Interviewer: The target is a DUF3786 domain-containing protein from Methanomicrobia, possibly just one domain of it: MATLTHGGEYACAFELKLLDWERYSHDEDTDIKTVPLGEAYTLWVKYRMELRVGDGILYKSAKETTLVLEDIKRLIEELQQLADGSKDEVAFDPIEPDFGLVIRRLSKSSLIFDVDVWIDFPNQVSCFYGGYGPGLYFWVDASDIERFASQLGAELHAIFYGMKREEI

The starting binder is a nanobody of 120 residues: EVQLVESGGGLVQPGGSLRLSCTTSTSTFSNYNFGWYRQAPGKQRELVASILSNGFAAYADSMKGRFTISRDNARNTVFLEMNNLTTEDTAVYYCNAAESRRGLYGPEYWGQGTQVTVSS

Folding the sequences together gives this model.
């Protein structure tokens, strides 16, 4: 489980649980079948997400959804760069977004980052229109970001460990 | 225009404690985010702690658990409580202020600094 949170009295949280992988493949698309495993868009990672406010759940995924492996890898790298000061902003823009995430350092003189995270309702619910979904705006520090990136990396490693053992 | 005055520095033995104060001239104190920085001789100025107008605080990794930033809006004052001091904490400590704005950075204001010396 990867959790973006500061804890304490600011116990807002964004959680991602990476579950498994699947190979993107069409029977009619032989170009994808010849692409080495793990390159480009051939692998999709199944995940669930949750938004928490204190002990309460603002939103929880009802079903698994997917992200392209390369989008997750890029997110992890950019989070690490944000935490070490190489970047001042991460704006996550995956191919098929089910949520939005932007993390910004408040200023070059600050140890504090704001987090904007929101659910993309057209992809998550069918009960009503495509305007707004639940979202959170909260604050974290660099160690919170580092921990989140590390937890995502650990989940990815666990998902793909068995695949590497079966490769020729 | 915002003027910042630090106080509370001085000489302390290793393992000791100090509380620094930063008092501001502005009547709009509650609209500002603050930070404490320090600069040791021959070293770059480094960020110690930050506090938002709403009280959310963050610390550099080496200060976590030893230093506490706080604010008193009624007295227009920001504090830095420093505990378990070591000789490596010897530096000039500066208060910094910037207006609290989402997505827009206003001008920063700096105090003249207060000396903290940790020596046996």
């Amino acid at each position: 489980m990867a959790t973006l949170t500061h804890g304490g009295e600011y116990a807002c949280a964004f959680e991602l649980k990476l579950l498994d992988w699947e190979r993107y493949s069409h029977d009619e698309d032989t170009d994808i079948k010849t692409v080495p495993l793990g390159e480009a868009y051939t692998l999709w990672v199944k995940y669930r997400m949750e938004l928490r406010v204190g002990d309460g759940i603002l939103y929880k995924s009802a079903k698994e959804t997917t992200l392209v492996l390369e989008d997750i890898k890029r997110l992890i790298e950019e989070l690490q760069q944000l935490a070490d000061g190489s970047k001042d902003e991460v704006a996550f823009d995956p191919i098929e977004p089910d949520f939005g995430l932007v993390i910004r350092r408040l200023s070059k003189s600050s140890l504090i980052f704001d987090v904007d995270v929101w659910i993309d309702f057209p992809n998550q619910v069918s009960c009503f229109y495509g305007g707004y979904g639940p979202g959170l705006y909260f604050w974290v520090d660099a160690s919170d970001i580092e921990r989140f990136a590390s937890q995502l990396g650990a989940e990815l490693h666990a998902i793909f460990y068995g695949m590497k053992r079966e490769e020729i | 225009e915002v003027q910042l005055v630090e106080s509370g520095g001085g000489l302390v033995q290793p393992g000791g404690s100090l509380r620094l104060s930063c008092t501001t001239s502005t009547s709009t104190f509650s609209n500002y985010n603050f930070g404490w920085y320090r600069q040791a001789p021959g070293k770059q100025r480094e960020l110690v702690a930050s506090i938002l107008s709403n009280g959310f605080a963050a610390y550099a990794d080496s200060m976590k658990g030893r230093f506490t930033i706080s604010r008193d809006n009624a007295r227009n004052t920001v504090f830095l409580e420093m505990n378990n001091l070591t000789t490596e904490d010897t530096a000039v400590y500066y208060c910094n202020a910037a207006e609290s704005r989402r997505g827009l950075y206003g001008p920063e204001y700096w105090g003249q600094g207060t000396q903290v010396t940790v020596s046996s």

Where do they meet?

Designer: Mainly along target residues R105 to I112, a loop and its flanking strands, and at a patch formed by target H6, W139 and V140. The nanobody uses its CDR2 and CDR3 loops and part of its framework. Numbering is sequential along each chain, with no antibody scheme. All structures and binding effects here are computed, not measured.

Interviewer: The starting design is our baseline. What does S50->G, in the binder's CDR2, do?

Designer: It scores far below the baseline. Binder S50 hydrogen-bonds to the backbone of target L111 and rests against I112, while the glycine variant has no reliable modelled pose. Glycine lacks a side chain and loosens the backbone, so it may remove an anchor.

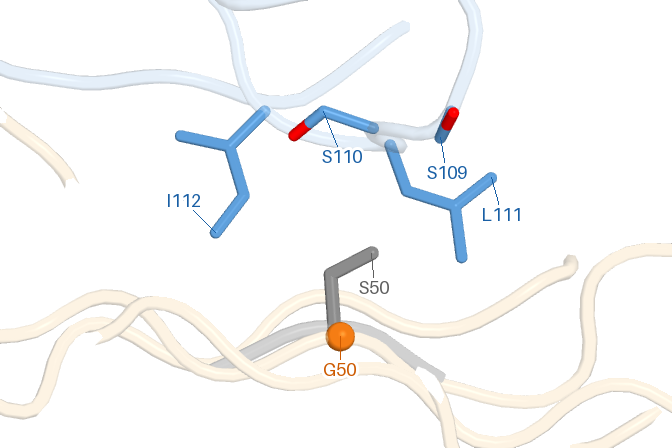
S50->G near target S109 to I112, overlaid on the earlier pose, with the old side chain gray, the new one orange and target residues blue. Each close-up shows one of several predicted models, with close polar atoms joined by dashes; the discussion ignores those that don't recur across predictions.

Interviewer: How about S50->T together with Y105->F in CDR3?

Designer: The pair is predicted to bind far more weakly, and its placement is uncertain. Threonine keeps a hydroxyl but adds a methyl beside target L111 and I112. Phenylalanine drops the hydroxyl of binder Y105, which hydrogen-bonds to the backbone of target R105 and lies against L106 and S107. Either change could be responsible.

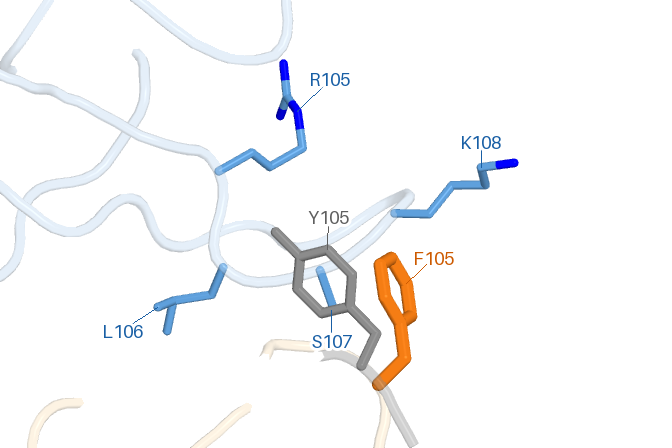
Y105->F beside target R105, L106, S107 and K108.

Interviewer: And F56->N in CDR2, with Y105->L?

Designer: This variant underperforms badly in silico, again without a dependable pose. Binder F56 covers target H6, I112, W139 and V140, a largely nonpolar surface that a small, polar asparagine probably suits poorly. Leucine also gives up the tyrosine's hydrogen bond, so the effects can't be separated.

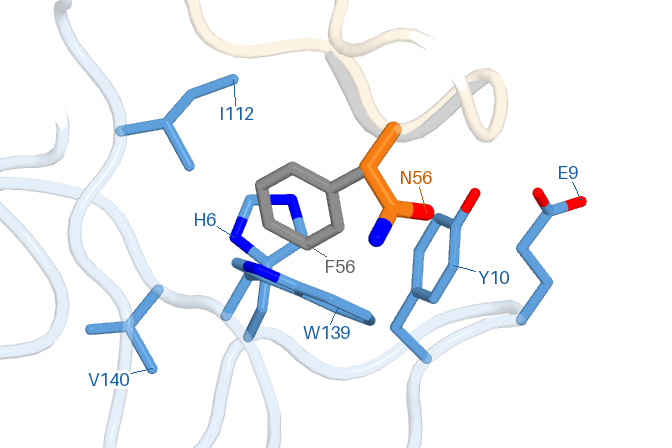
F56->N overlaid on the earlier pose, near target H6, I112, W139 and V140.

Interviewer: What happens with L52->A and A57->S, both in CDR2?

Designer: Together they are predicted to stabilize the complex, and both carry into the new baseline. Binder L52 sits against target L106, I112 and W139, whereas alanine only grazes L106 and I112. Position 57 goes from brushing target H6 and I112 to having no steady contact. Elsewhere, binder N33 meets target L106 and binder E108 gains a hydrogen bond to the backbone of target K108, though binder A58 leaves I112. Less bulk may let the surfaces settle differently, but neither swap is tested alone.

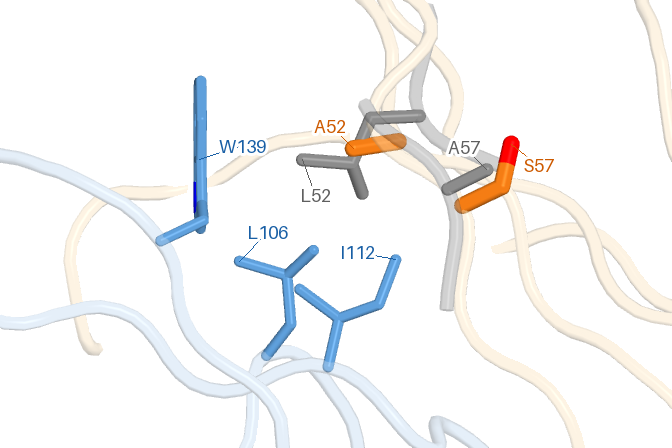
L52->A and A57->S with target L106, I112 and W139.

Interviewer: What about F56->L by itself?

Designer: Predicted binding is much weaker. Leucine still touches target H6, I112 and W139 but loses V140. Binder Y37 gains a hydrogen bond to target S109 and binder A52 closes on I112, without making up the difference. This suggests that the patch needs more than a hydrophobic side chain, perhaps the breadth of a flat ring.

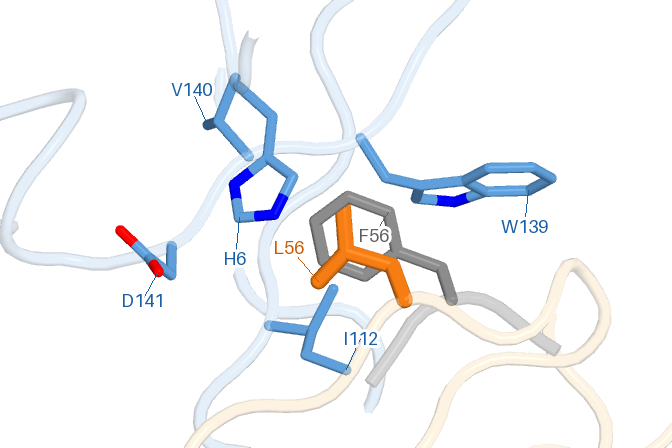
F56->L among target H6, I112, W139 and V140.

Interviewer: And Y105->L on its own?

Designer: It scores level with the baseline, so tyrosine stays. Leucine loses the hydrogen bond to the backbone of target R105 and only skims R105 to S107, where tyrosine lies firmly along R105 to K108. Binder N33 leaves target L106, while binder E108 settles against S107. The tyrosine's contacts seem dispensable here. That casts suspicion on F56->N in the earlier pair, although the baseline has since changed.

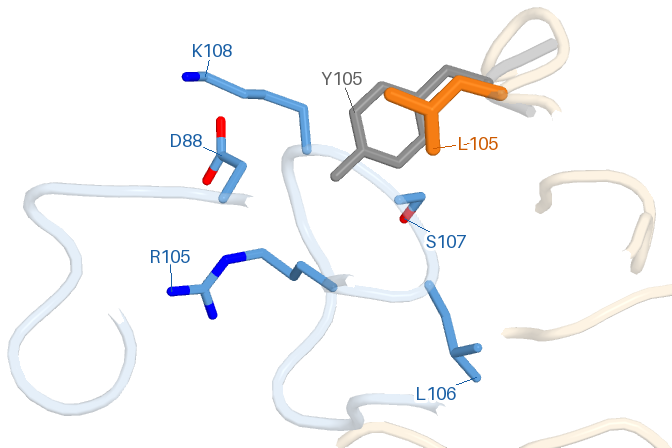
Y105->L near target D88 and R105 to K108.

Interviewer: How does F56->I fare?

Designer: It is predicted to destabilize the complex severely. Isoleucine keeps target H6 and W139 but loses both I112 and V140. Binder Y37, L47 and A52 pick up contacts with target S109, S110 and I112, respectively, yet don't compensate. As with leucine, a branched aliphatic chain apparently can't cover what the ring does.

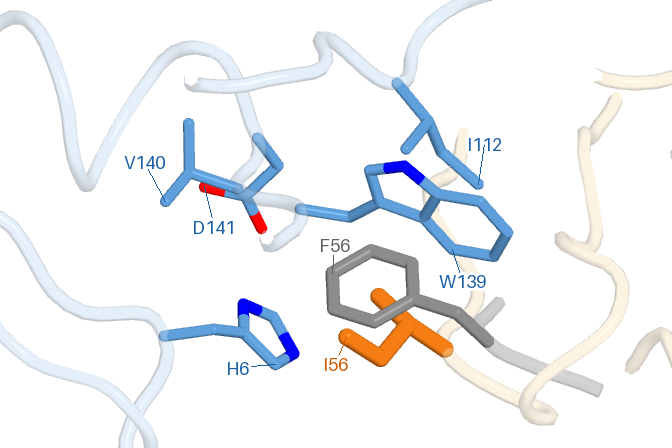
F56->I facing target H6, I112, W139 and V140.

Interviewer: Suppose S50->G comes with Y59->G, also in CDR2?

Designer: That falls far below the baseline in score, with no trustworthy pose. Binder S50 supplies its hydrogen bond and packing at target L111 and I112, while binder Y59 only brushes L111. Two glycines could also slacken the binder's own structure. The result fits the earlier loss at position 50 without revealing what Y59 contributes.

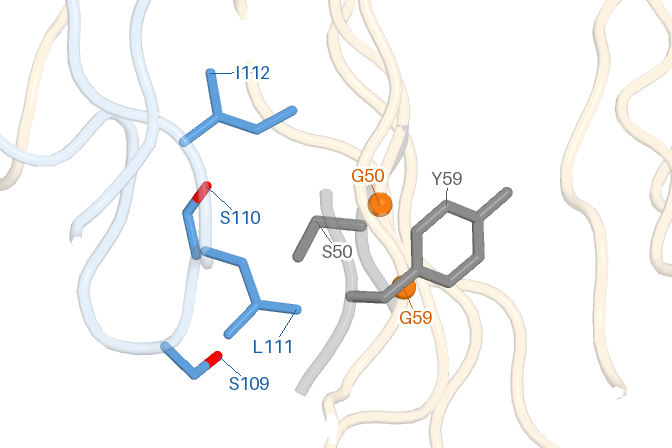
S50->G and Y59->G with target S109 to I112.

Interviewer: What does N96->T do, at the base of CDR3?

Designer: The variant is expected to bind far more weakly, and its pose is unresolved. Binder N96 makes only glancing contact with target S109, so the contacts don't explain a loss this large. The asparagine might support the shape of CDR3 in a way that branched threonine can't, but that is conjecture.

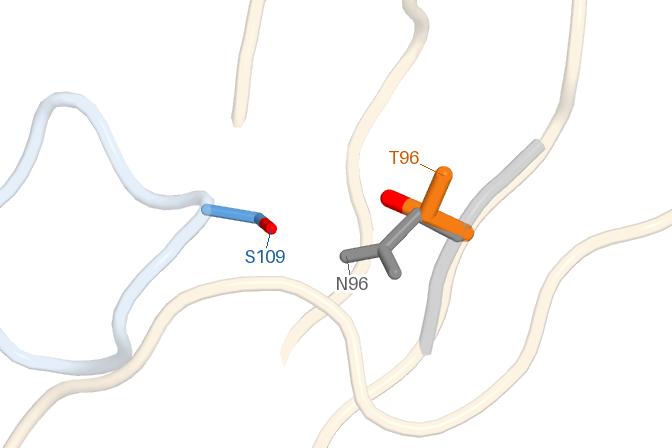
N96->T overlaid on the earlier pose, beside target S109.

Interviewer: How about S50->P with R101->H in CDR3?

Designer: In silico, the pair underperforms by a wide margin and finds no convincing placement. Proline has neither a hydroxyl nor a backbone NH, and its rigid ring could distort the binder where it meets target L111 and I112. Binder R101 merely skims target D114. Proline is the likelier cause, though this variant doesn't isolate it.

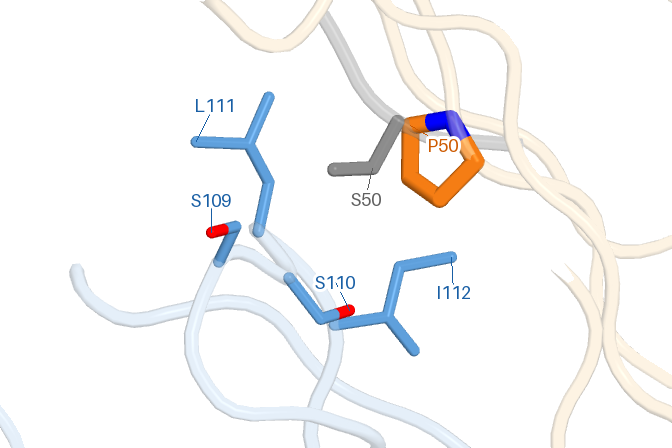
S50->P next to target S109 to I112.

Interviewer: And N54->S, in CDR2?

Designer: It scores above the baseline and is carried forward. Asparagine and serine both rest against target W139, and the only other change is that binder N33 loses target L106. A smaller polar side chain may fit more easily beside the tryptophan, but the contacts give no clear reason for the gain.

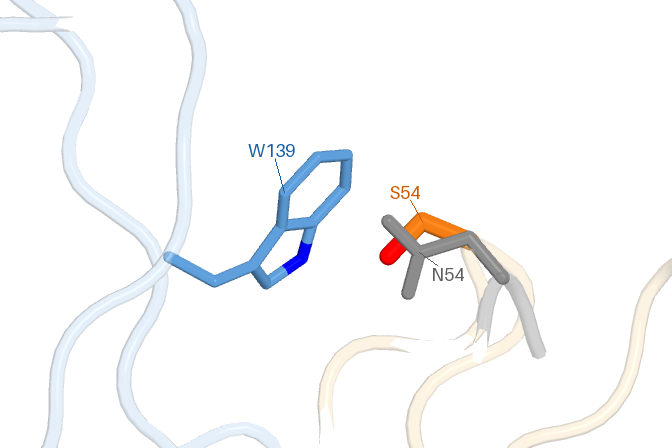
N54->S beside target W139.

Interviewer: What follows from E108->M, in CDR3?

Designer: A large predicted destabilization. Binder E108 hydrogen-bonds to the side chains of target S107 and S109 and the backbones of K108 and S109. Methionine can't reproduce that network and only grazes S107 and K108. Binder L104 gains contact with target D88, R105 and S107, but binder S50 loses packing against L111, and binder R102 loses both Y137 and its salt bridge to D116. The target loop seems to need a good hydrogen-bond acceptor here.

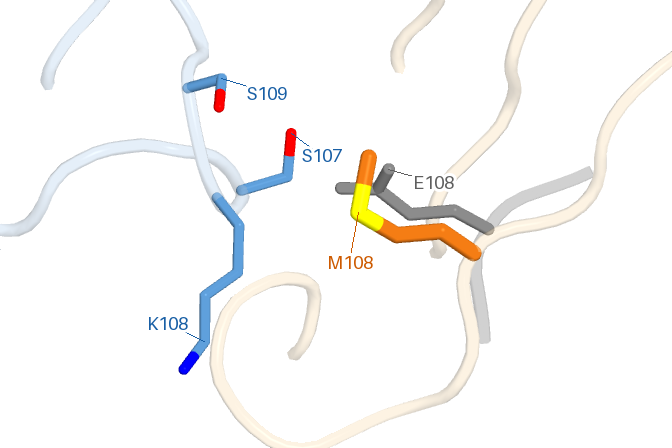
E108->M facing target S107, K108 and S109.

Interviewer: What about F56->W with L104->D in CDR3?

Designer: Predicted binding is essentially unchanged, and neither swap is kept. Tryptophan covers target H6, I112, W139 and V140, just as phenylalanine does. At binder position 104, both leucine and aspartate only brush target R104. The swaps could offset each other, but the result fits a preference for an aromatic ring at 56.

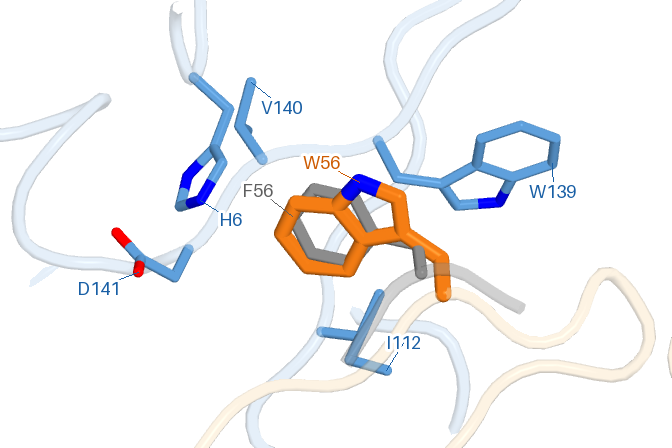
F56->W among target H6, I112, W139 and V140.

Interviewer: How does A52->V compare?

Designer: It ties with the baseline in silico, so alanine remains. Valine presses against target I112 and W139, which alanine only skims. Binder A58 regains target I112, and binder L104 reaches D88 and S107. However, binder R102 loses target D116 and Y137, and binder Y105 loses its backbone hydrogen bond. Gains and losses may cancel, and either small side chain seems acceptable.

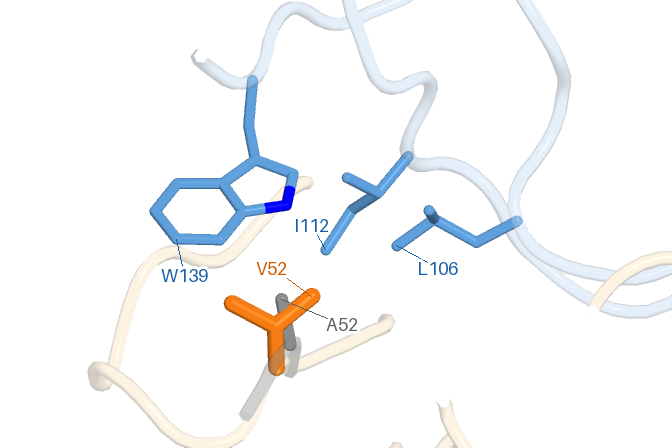
A52->V near target L106, I112 and W139.

Interviewer: And the charge reversal R101->D, in CDR3?

Designer: This variant is predicted to bind more tightly and becomes the baseline. The arginine lightly touches target R104, while aspartate has no steady target contact. Removing a positive charge near a target arginine may ease repulsion. CDR3 also shifts: binder L104 meets target D88, R105 and S107, binder R102 leaves D116 and Y137, and binder Y105 drops its bond to the R105 backbone. Similar shifts accompany A52->V with no benefit, so they don't explain the gain by themselves.

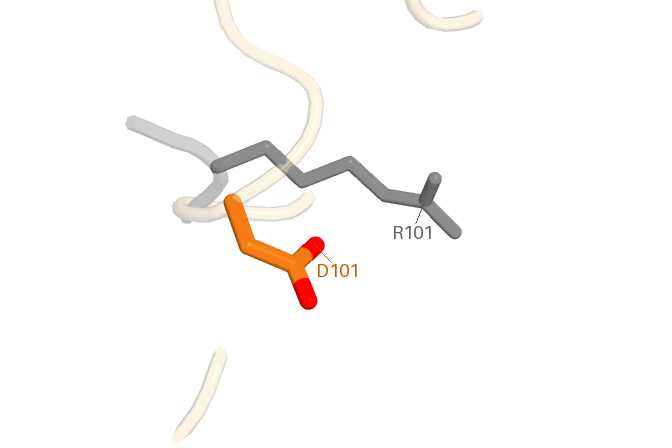
R101->D, with no target residue close enough to be drawn.

Interviewer: What does S50->G do on this baseline?

Designer: It plainly underperforms in silico, though less than on the starting design, and serine stays. This time there is a pose to read. Glycine loses the hydrogen bond to the backbone of target L111 and only grazes L111 and I112, and binder Y37 loses a hydrogen bond to target S109. That supports the idea of serine as an anchor for this stretch.

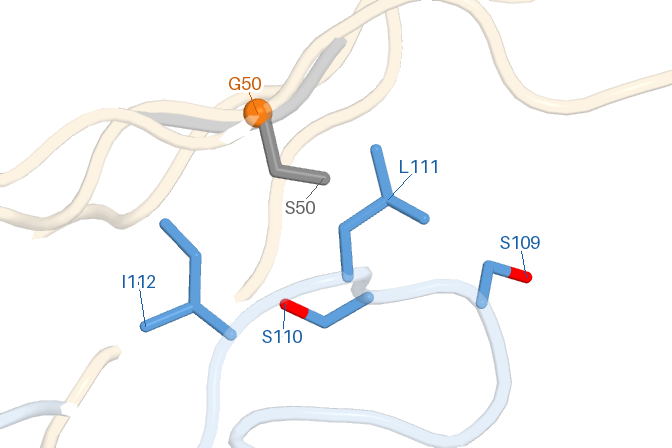
S50->G alongside target S109 to I112.

Interviewer: Which design is best overall?

Designer: The one carrying L52->A, N54->S, A57->S and R101->D. It scores far above the start and has a confidently predicted interface, though its real binding is unknown.

Its sequence is: EVQLVESGGGLVQPGGSLRLSCTTSTSTFSNYNFGWYRQAPGKQRELVASIASSGFSAYADSMKGRFTISRDNARNTVFLEMNNLTTEDTAVYYCNAAESDRGLYGPEYWGQGTQVTVSS

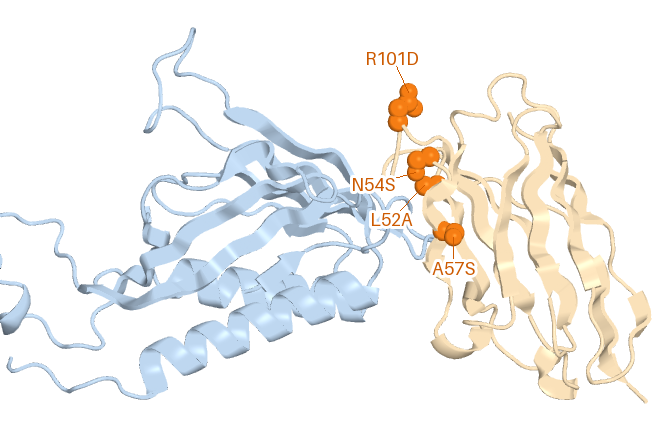
The whole final complex, with the target pale blue, the binder pale orange and side chains that differ from the start as orange spheres.

Interviewer: So what does this target want from a binder?

Designer: The predictions favor three anchors on the binder: serine at 50 to hydrogen-bond with the backbone of target L111, an aromatic ring at 56 to span target H6, I112, W139 and V140, and glutamate at 108 to hold the target's S107 to S109 loop. Binder Y37, L47 and W110 also contact target S109 or L111, though their importance is untested.

Around those anchors, the predictions favor serine at 54, aspartate over arginine at 101, and a small residue at 52 alongside serine at 57. Position 105 tolerates leucine. They argue against glycine at 50, and less conclusively threonine or proline there, and against aliphatic replacements at 56, methionine at 108 and threonine at 96.